Mutating an antibody Fv against a collagen VII domain

The target is a fibronectin type-III domain of the human collagen alpha-1(VII) chain: PSIELRVVDTSIDSVTLAWTPVSRASSYILSWRPLRGPGQEVPGSPQTLPGISSSQRVTGLEPGVSYIFSLTPVLDGVRGPEASVTQTPVCPRG

The starting heavy (HC) and light (LC) chains, each numbered sequentially: VH: EVQLQQSGAELVKPGASVKLSCTSSGFPFTISLIQWVKQRPEEGLEWIGRINLNDGEIKYDPKFQGKATITVDTSSNTAYLQLNSLTSEDTALYYCTRADVEYDTLKFYWGQGTLVTVSA VL: DIQMTQSPASLSASVGETVTITCRASGNILGSLSWFQQKQGKSPQLLVYSSSYLADGVPSRFSGSGSGTQYSLKINSLQPEDFGTYYCQHFLDTPFTFGGGTKLEIK

Modelled complex:
Amino acid sequence: PSIELRVVDTSIDSVTLAWTPVSRASSYILSWRPLRGPGQEVPGSPQTLPGISSSQRVTGLEPGVSYIFSLTPVLDGVRGPEASVTQTPVCPRG
Amino acid sequence: EVQLQQSGAELVKPGASVKLSCTSSGFPFTISLIQWVKQRPEEGLEWIGRINLNDGEIKYDPKFQGKATITVDTSSNTAYLQLNSLTSEDTALYYCTRADVEYDTLKFYWGQGTLVTVSA
Amino acid sequence: DIQMTQSPASLSASVGETVTITCRASGNILGSLSWFQQKQGKSPQLLVYSSSYLADGVPSRFSGSGSGTQYSLKINSLQPEDFGTYYCQHFLDTPFTFGGGTKLEIK
Repeated sequence: PSIELRVVDTSIDSVTLAWTPVSRASSYILSWRPLRGPGQEVPGSPQTLPGISSSQRVTGLEPGVSYIFSLTPVLDGVRGPEASVTQTPVCPRG
Repeated sequence: EVQLQQSGAELVKPGASVKLSCTSSGFPFTISLIQWVKQRPEEGLEWIGRINLNDGEIKYDPKFQGKATITVDTSSNTAYLQLNSLTSEDTALYYCTRADVEYDTLKFYWGQGTLVTVSA
Repeated sequence: DIQMTQSPASLSASVGETVTITCRASGNILGSLSWFQQKQGKSPQLLVYSSSYLADGVPSRFSGSGSGTQYSLKINSLQPEDFGTYYCQHFLDTPFTFGGGTKLEIK
């Protein structure tokens, strides 16, 4: 099994992710990249999150562009299986 | 069941190089940490370096920079340690290790060790 | 680089005693520490990871604890098969240095 990574909120330029914490994780590696076509699936700069984390808001996203978000738990410097989810930052209808 | 099989003992002359191998059974080298560890007779464990197979990043202890080179062949599930410019101080037992994360559990495996003896 | 100071260097104890081995890191390692046991003539084996979680198959008489820079391995009710050398290793940043080891002799 892998981490259940979910989108829990969006805005015009942000996506908020949540996941069930891996209790033994020392950290997580979060990365994201835009999905613009074949051959453009190289992840951007990763962000390291504390092992107690269970959510993260990702900001500065291009409105209307779909992104793949990837989360990898780390136990004592050892990376576990990656989980991912795709989301376009959109403003919820009022 | 993961098992690590290391290559056989080496008897080599000073100044030579050797390439040690570590072949993993069980399941593929796709998301594993592979480390190499040195143990001189009657001494403790000394970390040489590691490779993260998730992204291919290799790091060495500064003491082994230039002495050791870590490579992998993922198609054969084999990691390698090359030791250059051998001296008597390189006489040691060399272990490979593999670490995997299964959801929230760390699994850690050690090879049987390869003895390298450097003798004139 | 983070250095691990392990104590004691050697320890003699009788079967049934409780012993504690310690490792001190030169900087905060955030609980990213494992303990290994090496019996004479054998490869090391994982006992504890993430400072306090037992590896599969490790008897419950072993326990790890600690945080920050101070970590301990405790062995309750020492058994004859616990003889050997124990090492800690941190995994915060490379190099992933080992402690100097603790040779446990059962008397």

All structures and binding effects here are computed and would need confirming by experiment.

Round 1. HC I31R in CDR-H1 comes with HC L106N in CDR-H3, both replacing hydrophobic side chains with polar ones. The starting design, our reference, has no reliable pose, so neither old residue has assignable contacts. The binder bearing these mutations is predicted to underperform the reference. Its placement is also uncertain, leaving the loss unexplained.

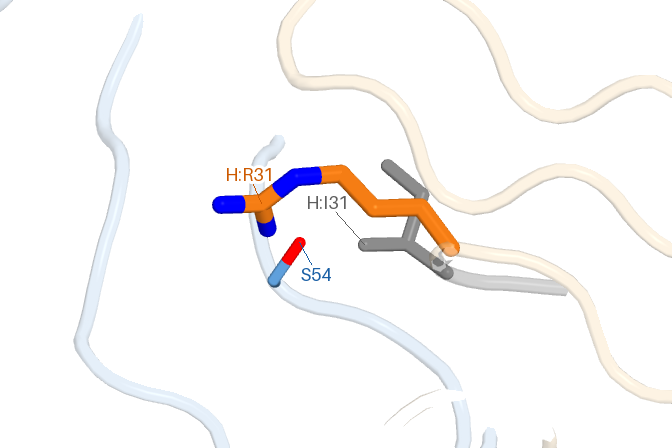
HC I31R near target Ser54, with the old binder laid onto the new pose, the old side chain gray, the new one orange and target residues blue. In every panel, a dashed line is a polar contact in that particular model; the text goes by what most predictions agree on, which may be fewer bonds.

Round 2. HC V101F enlarges a CDR-H3 side chain, and LC Y53P puts proline in CDR-L2; neither original has known partners. In this variant, the predicted interaction is about preserved. HC Phe101 lies against target Pro73 to Leu75 and Val78 to Gly80, while LC Pro53 meets target Arg24. These contacts bring no clear gain, and the reference stays.

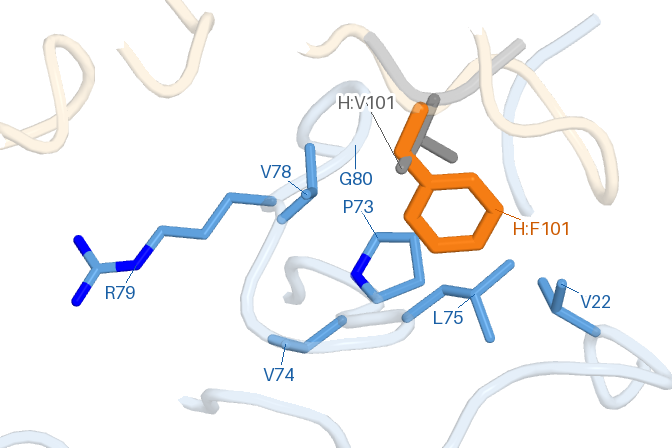
HC V101F with target Pro73, Leu75, Val78 and Arg79.

Round 3. LC S50D adds an acid to CDR-L2, and LC F91N removes an aromatic ring from CDR-L3, again without earlier contacts to go on. The computed outcome for engagement is a loss. No dependable pose emerges to show which mutation is responsible.

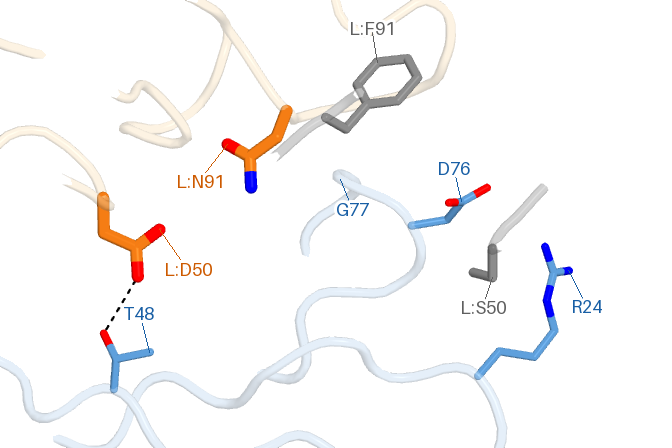
LC F91N and S50D with target Arg24, Asp76 and Gly77.

Round 4. LC L33K and LC S34Y change neighbors at the end of CDR-L1, whose partners are unresolved. This binder is predicted to stick worse than the reference. It also lacks a convincing pose. Position 33 usually faces the light chain's core, so a lysine there might disturb the loop.

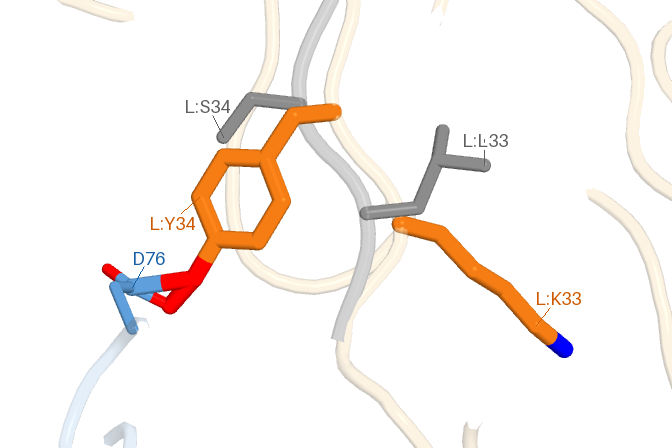
LC S34Y and L33K near target Asp76, with the old binder laid onto the new pose.

Round 5. Next are HC Y103K in CDR-H3 and LC Y53H in CDR-L2, replacing tyrosines with no established contacts. This binder is expected to bind about as strongly as the reference. Its position remains unsettled, and neither mutation is kept.

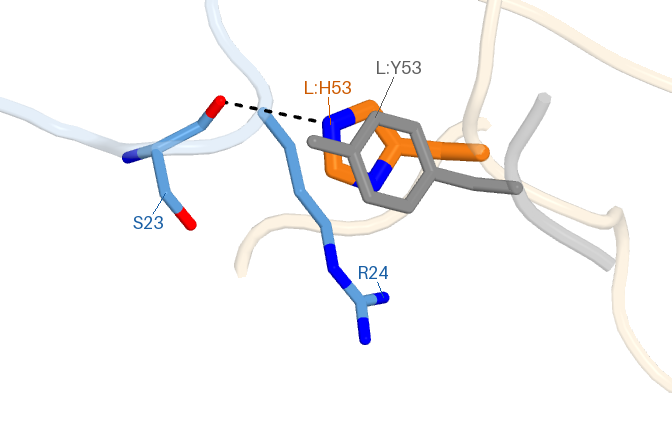
LC Y53H with target Ser23 and Arg24.

Round 6. HC L106Y, LC S32D and LC S50A add a ring to CDR-H3, put an acid in CDR-L1 and remove a CDR-L2 hydroxyl. The old residues have no defined partners. Against the reference, predicted binding is weaker. There are no trustworthy contacts to explain why.

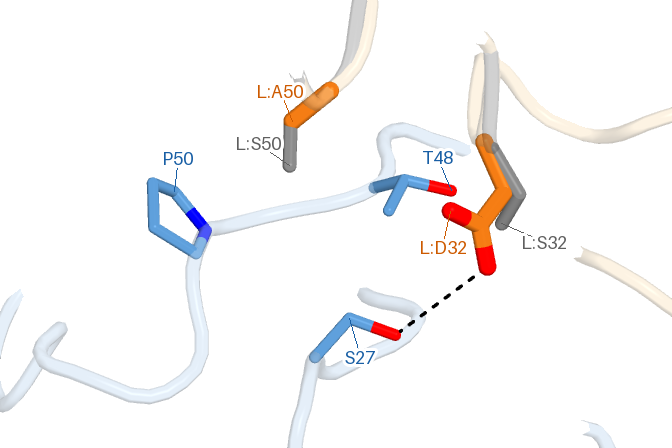
LC S50A and S32D near target Ser27, Thr48 and Pro50, with the old binder laid onto the new pose.

Round 7. HC N52W in CDR-H2 and HC A99Y in CDR-H3 put large aromatics in place of smaller residues with unknown contacts. The variant falls short of the reference in the prediction. Crowding is conceivable, but its pose is too uncertain to tell.

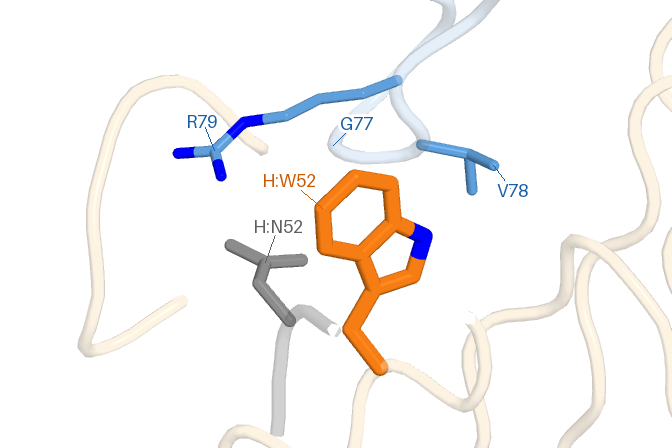
HC N52W with target Gly77, Val78 and Arg79.

Round 8. LC S32R, Y53E and F91V alter each light-chain CDR, adding opposite charges and shrinking a hydrophobic side chain. The originals still cannot be placed on the target. In this variant, the modelled interaction is weakened, and no reliable interface appears to suggest a cause.

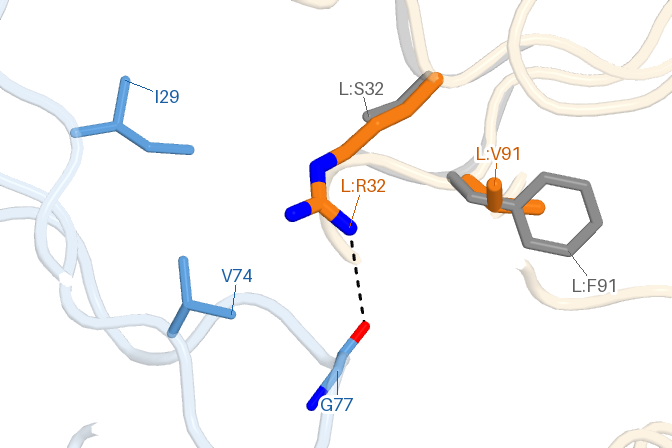
LC S32R and F91V near target Ile29, Val74 and Gly77, with the old binder laid onto the new pose.

Round 9. HC D100Y in CDR-H3 joins LC S32R and the framework mutation LC Y49F, all at sites without assigned contacts. The predicted result is a loss, again with no settled pose. Both variants carrying LC Arg32 fare worse, though neither isolates it.

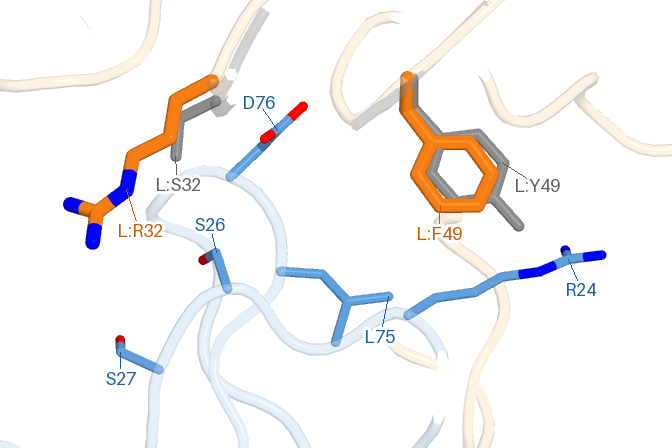
LC Y49F and S32R with target Arg24, Ser26, Leu75 and Asp76.

Round 10. HC V101A and D104L trim one CDR-H3 side chain and make another hydrophobic, while LC L30R adds charge to CDR-L1. The old residues have no known partners. This binder is predicted to stick far better and becomes the reference. A credible pose appears: HC Ala101 rests on target Leu75, HC Leu104 nestles against target Val22, Pro73 and Pro81, and LC Arg30 grazes target Ser26. Leucine plausibly suits that nonpolar patch better than aspartate, which is costly to strip of water, but the three mutations share the credit.

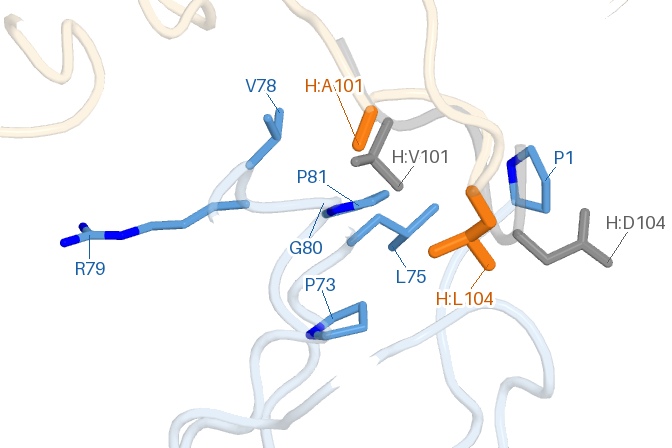
HC D104L and V101A with target Pro73, Leu75, Val78 and Pro81.

Round 11. HC Y103W and LC S32W introduce tryptophans. HC Tyr103 lies against target Pro1, and LC Ser32 lightly brushes target Ser26, Asp76 and Gly77. This binder is computed to bind far more weakly than the reference, and its pose becomes unreliable. Space around LC 32 may be tight, consistent with the earlier losses involving aspartate and arginine there, although HC Trp103 could also contribute.

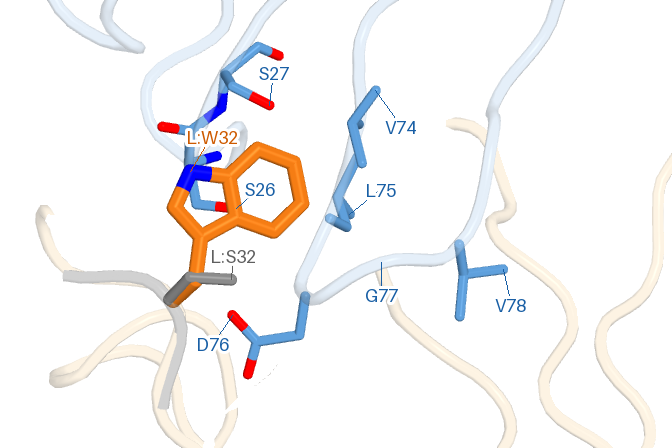
LC S32W near target Ser26, Asp76 and Gly77, with the variant laid onto the earlier design's pose.

Round 12. The mutations are HC T105S, LC L33R and LC S50I. HC Thr105 contacts target Arg24, and LC Leu33 makes a backbone hydrogen bond with target Asp76. LC Ser50 hydrogen-bonds to that aspartate and to the backbone of target Arg24. Compared with the reference, predicted binding is far weaker, with no dependable pose. Isoleucine lacks serine's hydroxyl, and arginine may displace the CDR-L1 backbone, so either could upset the network around target Asp76.

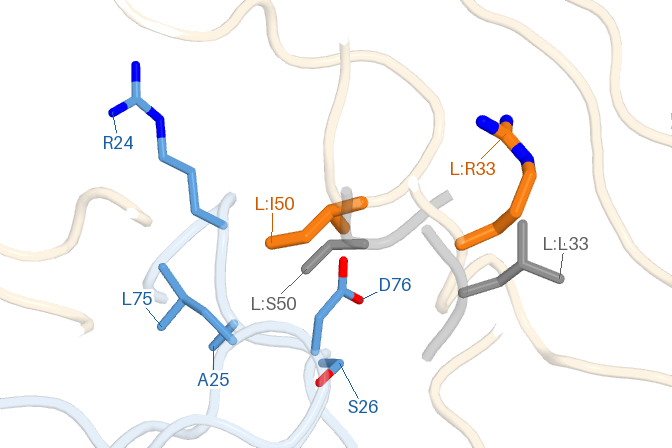
LC S50I and L33R with target Arg24, Ser26 and Asp76.

Round 13. HC N52D is paired with LC Y53N. HC Asn52 only skims target Arg79, while LC Tyr53 lies along target Ser23 and Arg24, hydrogen-bonding to the serine's backbone. The binder bearing both is predicted to outperform the reference and replaces it. HC Asp52 forms a salt bridge with target Arg79; LC Asn53 retains contact with target Arg24 but loses the hydrogen bond. The new charge pair is the likelier source of the gain, though it is not tested alone.

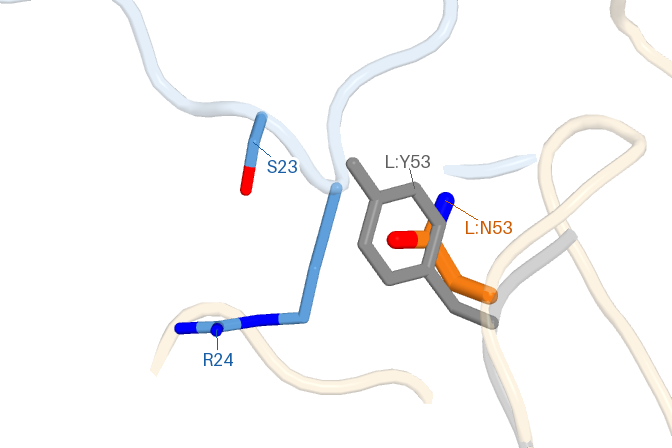
LC Y53N with target Ser23 and Arg24.

Round 14. HC A99G and T105R both change CDR-H3. HC Ala99 sits against target Val78, and HC Thr105 now just brushes target Arg24 and Leu75. In this variant, the predicted interaction is strengthened, making it the reference. HC Gly99 hardly reaches target Val78, but HC Phe108 now meets that valine, perhaps because the loop has room to settle. HC Arg105 lies against target Arg24 despite their like charges. Arginines can stack, which may offset repulsion, but the mutations' separate effects are unknown.

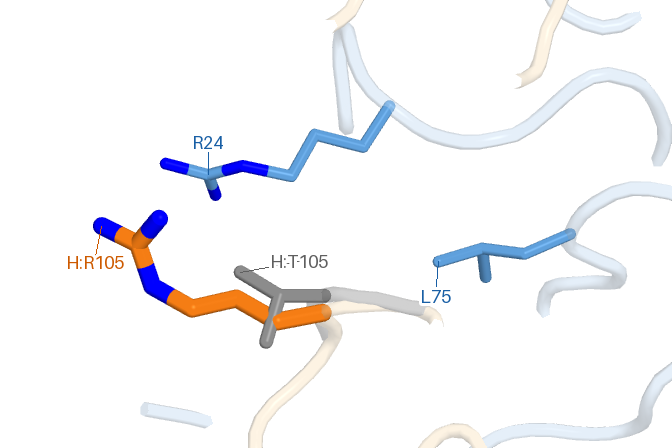
HC T105R with target Arg24 and Leu75.

Round 15. HC R105G removes the side chain lying against target Arg24. LC S34Y replaces a serine that hydrogen-bonds to target Asp76 through both backbone and side chain. The computed outcome is a large loss, and the pose is no longer credible. Tyrosine probably cannot fit where serine meets the aspartate, echoing round 4, while glycine may also loosen CDR-H3.

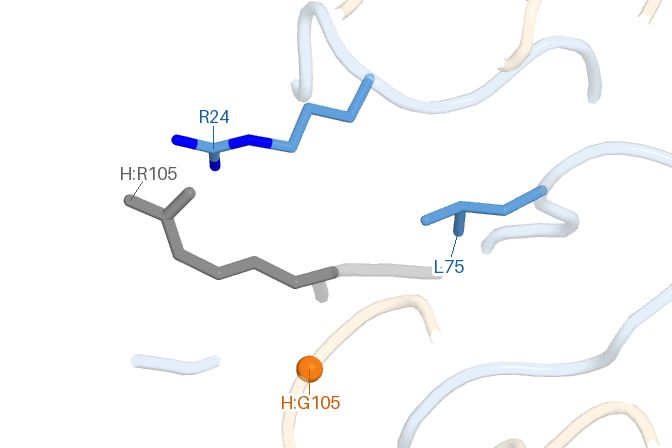
HC R105G near target Arg24 and Leu75, with the variant laid onto the earlier design's pose.

Round 16. HC G99F and A101V come with LC F91S. HC Gly99 grazes target Val78, HC Ala101 contacts target Leu75 and Val78, and LC Phe91 covers target Asp76 and Gly77. This binder is expected to stick far worse than the reference, and cannot be placed reliably. Extra CDR-H3 bulk may crowd the target loop as the light chain loses its aromatic support. Size alone is not the whole story, since round 2 tolerates HC Phe101 in the starting background.

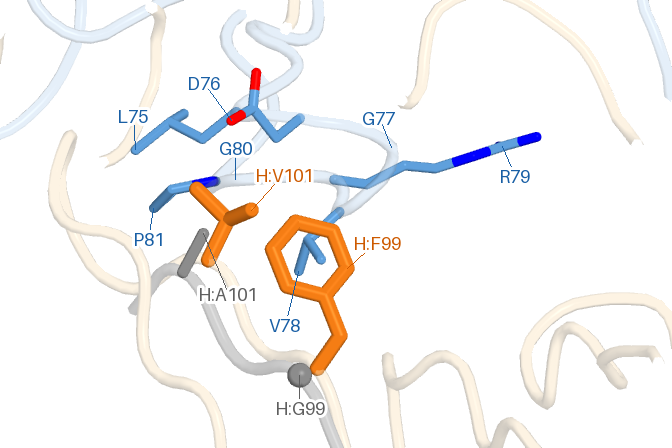
HC A101V and G99F near target Leu75, Val78 and Arg79, with the variant laid onto the earlier design's pose.

Round 17. HC N54Y changes a CDR-H2 residue touching target Arg79, and LC Y49G removes a framework ring resting on target Arg24 and Leu75. This binder is predicted to bind far more weakly than the reference. HC Tyr54 still meets target Arg79, but LC Gly49 merely brushes target Asp76. HC Leu106 gains contact with that aspartate, while LC Ser34 loses its backbone hydrogen bond to it. The missing ring probably unsettles this region, though HC N54Y may contribute.

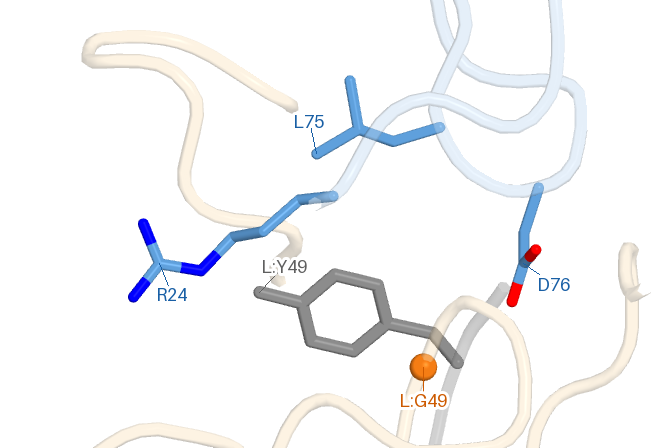
LC Y49G with target Arg24, Leu75 and Asp76.

The best design is the one from round 14, carrying HC N52D, A99G, V101A, D104L and T105R with LC L30R and Y53N. It is predicted to bind far better than the start, with moderate confidence in its interface: VH: EVQLQQSGAELVKPGASVKLSCTSSGFPFTISLIQWVKQRPEEGLEWIGRIDLNDGEIKYDPKFQGKATITVDTSSNTAYLQLNSLTSEDTALYYCTRGDAEYLRLKFYWGQGTLVTVSA VL: DIQMTQSPASLSASVGETVTITCRASGNIRGSLSWFQQKQGKSPQLLVYSSSNLADGVPSRFSGSGSGTQYSLKINSLQPEDFGTYYCQHFLDTPFTFGGGTKLEIK

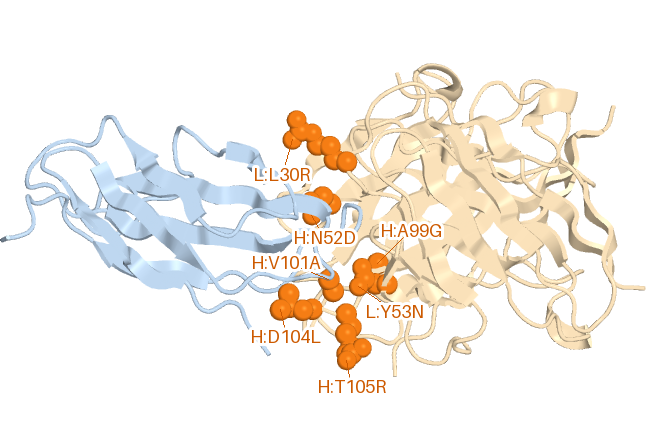
The final complex, with the target pale blue, the binder pale orange and side chains that differ from the start as orange spheres.

The predictions favor a binder that grips the target's Leu75 to Pro81 loop and the neighboring stretch from Val22 to Ser26. Target Asp76 is held by the backbone at LC 33, 34 and 50 and by the hydroxyl of LC Ser34, with LC Ser32 and Ser50 also reaching target Ser26 and Arg24, respectively. Keep those serines, along with the flanking aromatics LC Tyr49 and Phe91. Target Arg79 suits acids, here HC Asp52 and Asp55.

The nonpolar surface favors HC Leu104 against target Val22, Pro73 and Pro81, and HC Ala101, Leu106 and Phe108 around target Leu75 and Val78, with a small residue at HC 99. Target Arg24 accepts close contact even from HC Arg105. The predictions argue against bulk at LC 32 and 34 or HC 99, positive charge at LC 33, and replacing LC Ser50 or the flanking rings. Since every mutation comes with others, these preferences are inferences from combinations.